Mutating a nanobody against a bacterial thioesterase domain

The target is a bacterial thioesterase domain-containing protein.

Target sequence: MERKQIARGHYLFAQANSLAVALIDAPVVLTGSARVRYKRPVQLGERVIAKAVVKVQKGNTYLISVYSYVEQDLVFKGQFIVTVPK

Starting nanobody, numbered sequentially along the chain: QVQLAESGGGLVQAGGSLRLSCAASGRTSSISMSGWFRQAPGKERDFVAGIIYIGDLTYYADSVKGRFTITRDNYKNTLYLQMDSLKPEDTAVYYCKGTRYDPSSGLYYAVWGQGTLVTVSS

All structures and binding outcomes here are computed predictions, not measurements.

The first trial changes the binder's tyrosine 109 to leucine. This CDR3 residue rests against Val28, on a strand of the target. The target is predicted to find the mutant a far looser partner, so the starting design remains the current lead. No reliable binding pose emerges. Leucine is still hydrophobic, but it may be a poor substitute for a broad, flat ring.

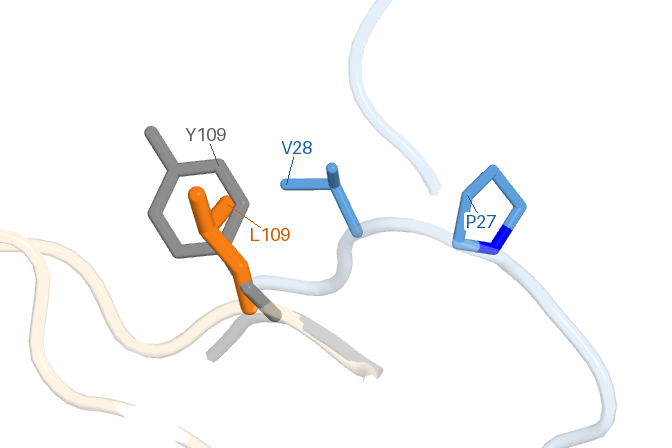
Tyrosine 109 to leucine, overlaid on the earlier pose near target Pro27 and Val28, with the old side chain gray, the new one orange and target residues blue. Throughout, dashed lines are the polar contacts of just the one model drawn; the text counts only contacts that most of the models share.

Next is isoleucine 54 to proline, in CDR2, where the isoleucine's backbone hydrogen bonds to Gln15 on the target's helix. Predicted affinity improves, and this variant becomes the current lead. Pro54 makes no consistent target contact here, though the binder's framework Phe37 gains one with target Asp25. Proline restricts the backbone, so it may help by holding the loop in a useful shape.

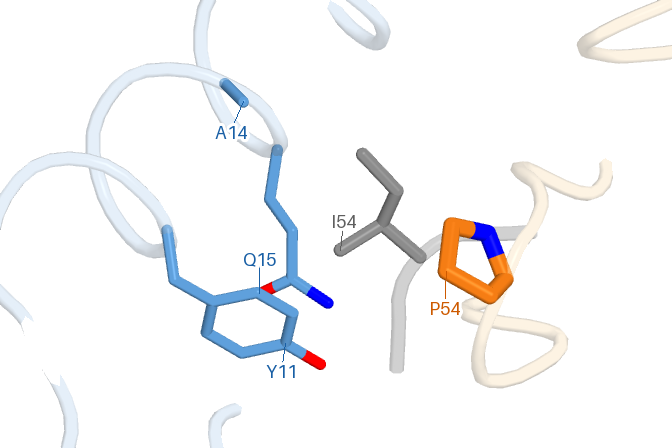
Isoleucine 54 to proline, with target Tyr11, Ala14 and Gln15.

In CDR3, leucine 107 to methionine replaces a side chain lying against the target's Val28 and Leu30. The modelled variant looks like neither a better nor a worse binder than the current lead, and is not kept. Met107 keeps Val28 and trades Leu30 for target Pro85. Elsewhere, binder Leu57 reaches target Ala50, and binder Tyr59 touches target Leu23 and hydrogen bonds to the backbone of Ala52. These extra contacts bring no net gain, and either flexible hydrophobic residue seems to serve at 107.

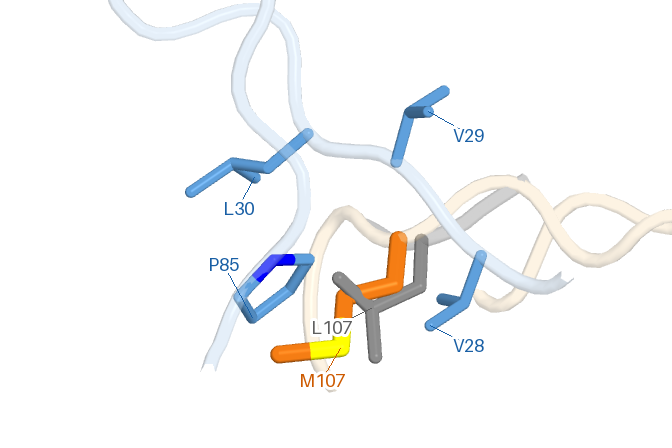
Leucine 107 to methionine, with target Val28, Val29, Leu30 and Pro85.

Lysine 97 to leucine alters a CDR3 residue that hydrogen bonds to the backbone of target Ile24, just past the helix. The variant's predicted binding falls far short of the current lead's, and it is dropped. The complex has no dependable pose. Backbone carbonyls at the end of a helix are good partners for a lysine's amino group, and leucine has nothing to offer them, which probably explains the loss.

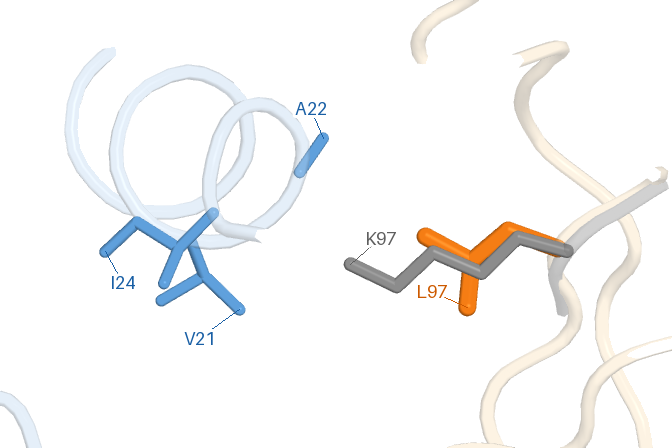
Lysine 97 to leucine, overlaid on the earlier pose near target Val21, Ala22 and Ile24.

Serine 32 to glutamate is a CDR1 mutation at a position with no regular target contact. Its predicted effect is to improve binding, and it joins Pro54 in the current lead. Glu32 has no regular contact either, but the surroundings shift. Binder Ile52 now touches target Gln15, and Pro54 meets target Tyr11 and forms a backbone hydrogen bond to Gln15, while binder Met33 leaves target Ser18 and Val21. The benefit seems indirect, perhaps a reseating of CDR2 on the helix.

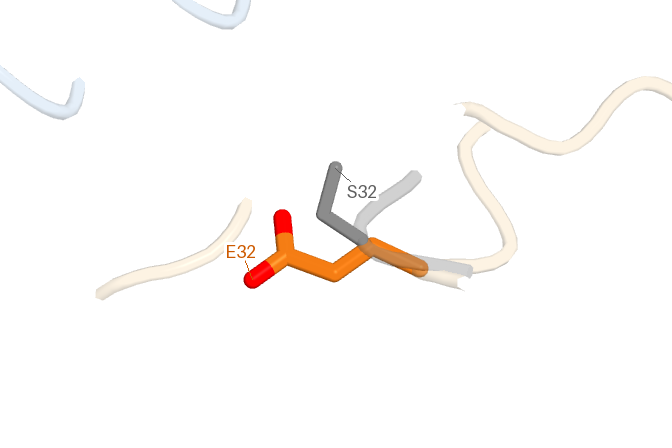
Serine 32 to glutamate, with no target residue close enough to draw.

Back in CDR3, threonine 99 to leucine enlarges a residue that only grazes target Val21. With this mutation, the target is expected to find the binder a much looser partner, and the current lead stands. Leu99 does press against Val21 and Ala22 on the helix, but binder Lys65 ends up near the like-charged target Lys51. The larger side chain may push the binder out of its preferred seat, at a cost the new contacts cannot repay.

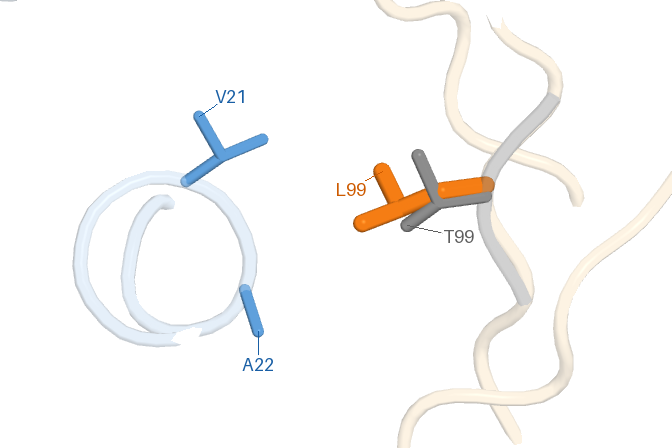
Threonine 99 to leucine, with target Val21 and Ala22.

The following trial takes serine 105 to isoleucine, at a CDR3 position that brushes target Leu30. Predicted affinity drops sharply from the current lead, so the serine stays. No convincing pose is found, and so slight an original contact explains little. A bulky, beta-branched residue may distort a part of the loop that suits something small and polar.

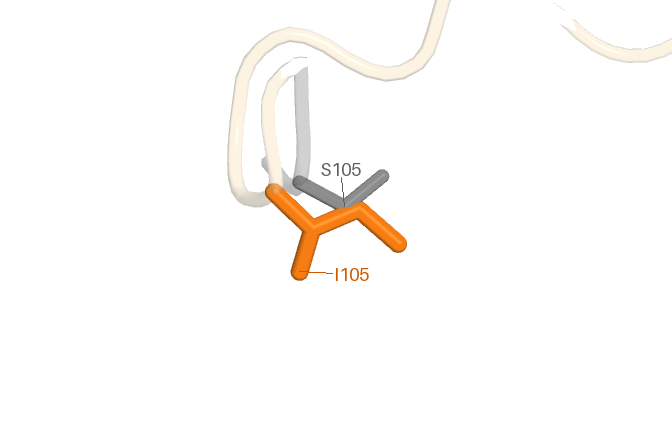
Serine 105 to isoleucine, with no target residue within drawing range.

Proline 54 to serine revisits CDR2. In the current lead, the proline sits against target Tyr11, Ala14 and Gln15, with a backbone hydrogen bond to Gln15. The modelled variant looks like a worse binder and is set aside. Ser54 has no lasting target contact, binder Ile52 loses Gln15, and binder Tyr59 loses target Lys51 and Ala52. Proline has now outdone both a larger hydrophobic residue and a small polar one, which points to its rigid ring as the useful feature.

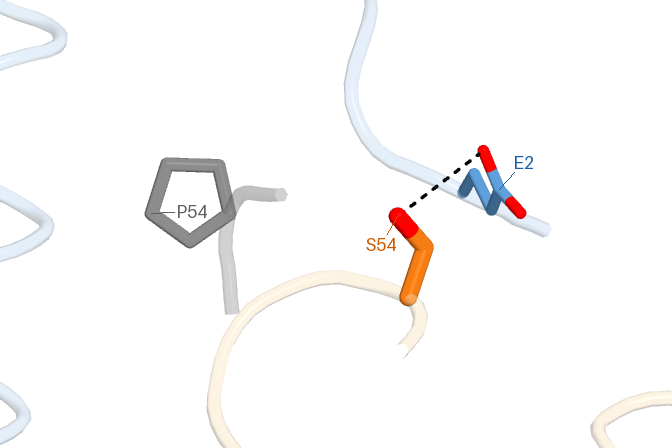
Proline 54 to serine, with the old binder overlaid on the new pose and target Glu2 shown.

Also in CDR2 is leucine 57 to phenylalanine. The leucine spans Gln15 on the target's helix and Ala50 on a neighboring strand. In the prediction, the variant underperforms the current lead, and the leucine is retained. Phe57 keeps Gln15 but touches target Val48 instead of Ala50, and binder Ile52 loses its own contact with Gln15. A stiff ring probably fits between helix and strand less well.

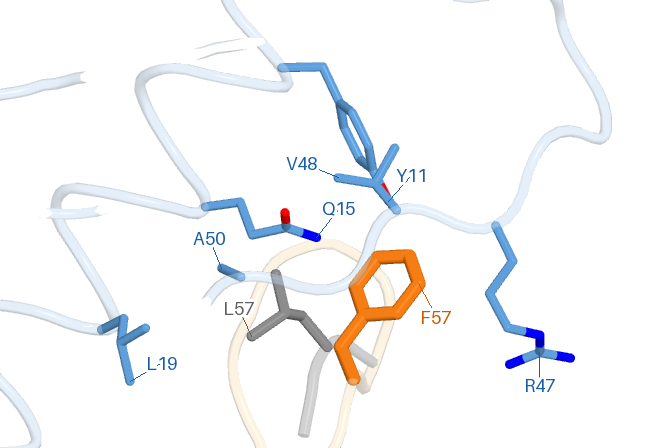
Leucine 57 to phenylalanine, with target residues including Gln15, Val48 and Ala50.

Tyrosine 53 to lysine changes a CDR2 residue in only glancing contact with target Ser18. The computed effect on binding is essentially nothing, and the current lead is unchanged. Lys53 finds no steady partner on the target. Since an aromatic ring and a positive charge do about equally well, this side chain probably contributes little.

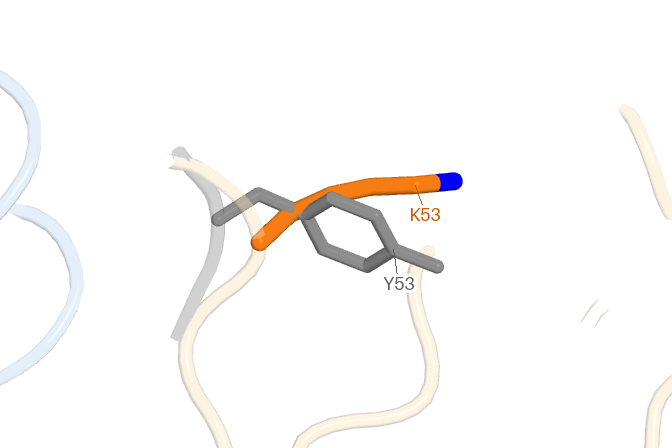
Tyrosine 53 to lysine, with no target residue near enough to show.

With leucine 57 to tyrosine, the residue under test is again the one touching target Gln15 and Ala50. The target is predicted to find this a far looser partner than the current lead, so it goes no further. Tyr57 trades both contacts for target Ile49, and binder Pro54 loses its backbone hydrogen bond to Gln15. Tyrosine is phenylalanine plus a hydroxyl, and the added length and polarity may aggravate an already awkward fit.

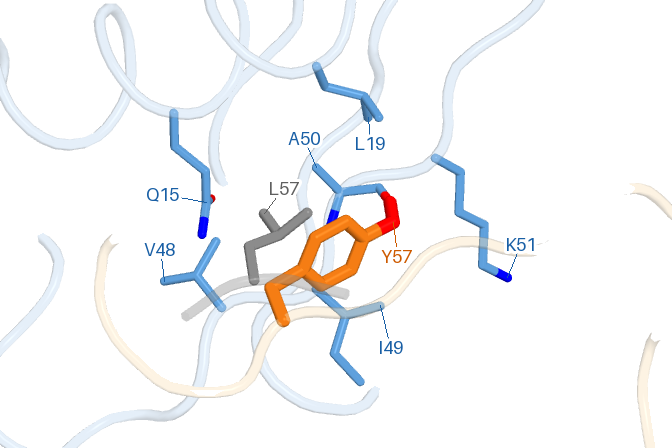
Leucine 57 to tyrosine, with target residues including Gln15, Ile49 and Ala50.

Glycine 106 to alanine adds a methyl group where CDR3 skims the target's Val29 and Leu30. Predicted affinity is diminished, and the current lead keeps its glycine. Ala106 skims the same residues, while over in CDR2, Pro54 stops resting on target Gln15. The local contacts do not explain the result, but the loop may need a backbone bend that glycine adopts more easily.

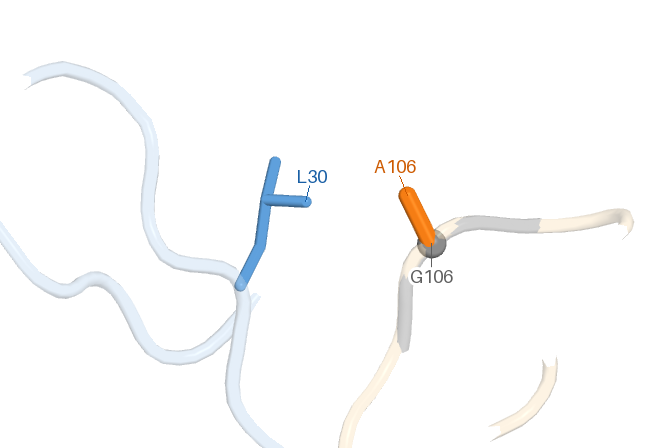
Glycine 106 to alanine, with target Leu30.

Isoleucine 52 to valine shortens a CDR2 side chain that lies on the target's helix at Gln15, Ser18 and Leu19. The modelled variant looks like a better binder, and it becomes the current lead, carrying Glu32 and Pro54 with it. Val52 keeps Ser18 and Leu19 and gives up Gln15. Valine has the same branched, hydrophobic character with one carbon fewer, so it may let the loop settle more comfortably against the helix.

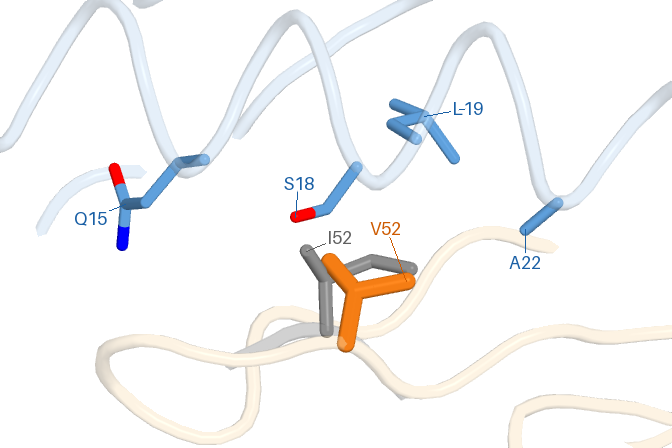
Isoleucine 52 to valine, with target Gln15, Ser18, Leu19 and Ala22.

Aspartate 56 to glycine removes a charged CDR2 side chain that has no persistent target contact. Predicted binding parallels the current lead's, and the mutation is not adopted. Gly56 stays clear of the target too, suggesting that the interface does not depend on this charge.

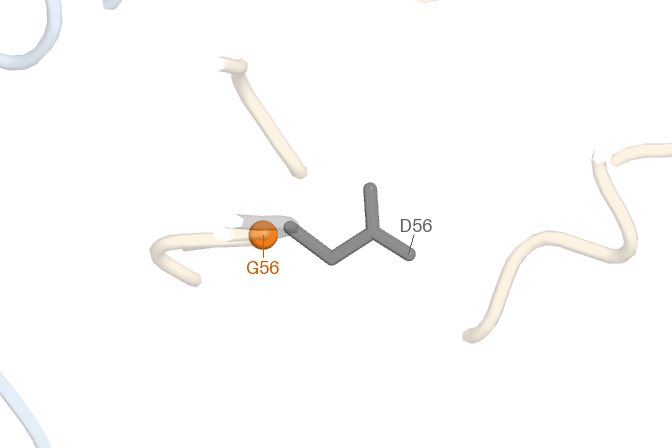
Aspartate 56 to glycine, with no target residue close enough to appear.

Next door, glycine 55 to tyrosine puts a large ring where the binder lightly touches target Tyr11 and Gln15. The predicted effect is to reduce binding greatly, and the current lead holds. Tyr55 leans on target Arg8 and hydrogen bonds to it. However, binder Tyr53 loses a backbone hydrogen bond to target Ser18, and Pro54 loses target Ala14. The ring probably gains its new partner by disturbing the loop's fit on the helix.

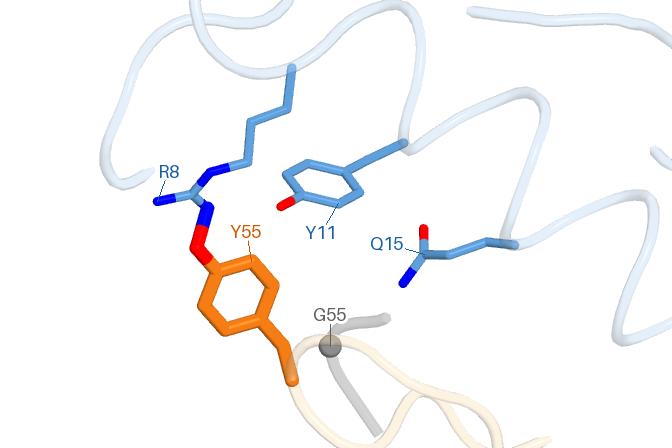
Glycine 55 to tyrosine, with target Arg8, Tyr11 and Gln15.

Leucine 57 to asparagine swaps in a polar side chain of similar size, where the leucine now contacts target Gln15, Ile49 and Ala50. The target is expected to find this variant a looser partner, so it is not kept. Asn57 touches Ile49 and hydrogen bonds to the target backbone at Val48 and Ala50, but it leaves Gln15, and binder Tyr53 loses its backbone bond to Ser18. Together with the aromatic variants, this suggests the site prefers a medium-sized aliphatic side chain bridging helix and strand.

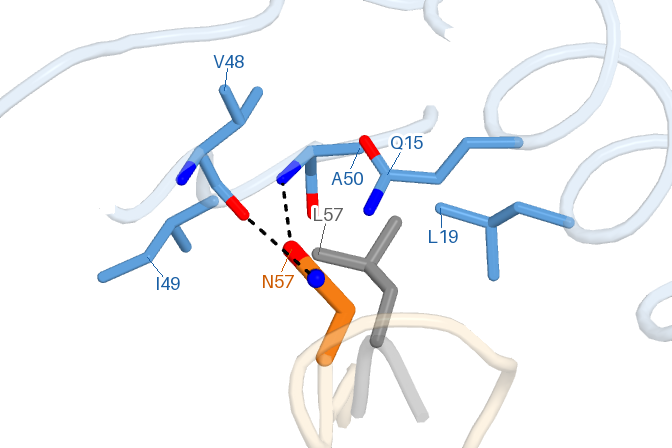
Leucine 57 to asparagine, with target residues including Gln15, Val48, Ile49 and Ala50.

The best design overall combines serine 32 to glutamate, isoleucine 52 to valine and isoleucine 54 to proline. It is predicted to bind far better than the starting nanobody, with moderate confidence in the modelled interface.

Final sequence: QVQLAESGGGLVQAGGSLRLSCAASGRTSSIEMSGWFRQAPGKERDFVAGIVYPGDLTYYADSVKGRFTITRDNYKNTLYLQMDSLKPEDTAVYYCKGTRYDPSSGLYYAVWGQGTLVTVSS

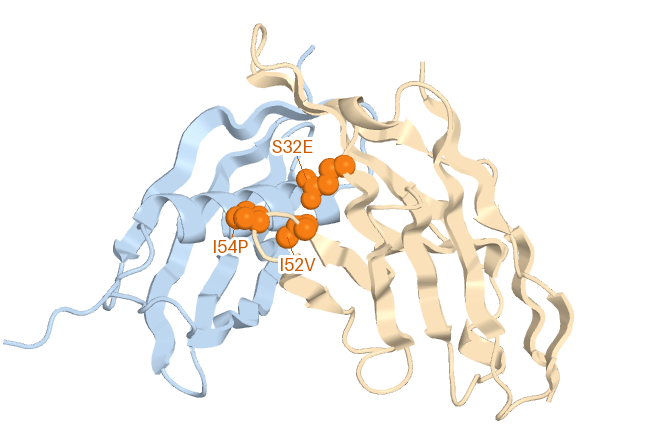
The final complex, with the target pale blue, the binder pale orange and the side chains that differ from the start as orange spheres.

The predictions favor a binder that fits a compact CDR2 against the target's helix. That means a small branched residue at 52 on target Ser18 and Leu19, proline at 54 on Tyr11, Ala14 and Gln15, glycine at 55, and leucine at 57 reaching across to Ile49 and Ala50. Glutamate at 32 appears to help indirectly, while 53 and 56 each tolerate a very different residue.

In CDR3, they favor lysine at 97 for the target backbone at Val21, Ala22 and Ile24, leucine or methionine at 107, and tyrosine at 109 against target Val28. Other modelled contacts go untested. Binder Tyr108 and Ala110 pair with the backbone of target Val29 and Pro27, binder Phe37, Phe47 and Tyr59 gather around target Leu23, and binder Arg45 forms a salt bridge with target Asp25.

The predictions argue against adding bulk at 55, 99, 105 or 106, putting an aromatic ring or asparagine at 57, loosening 54 to serine, or replacing Lys97 or Tyr109 with leucine. On this target, they favor preserving the fit of the loops over reaching for extra contacts.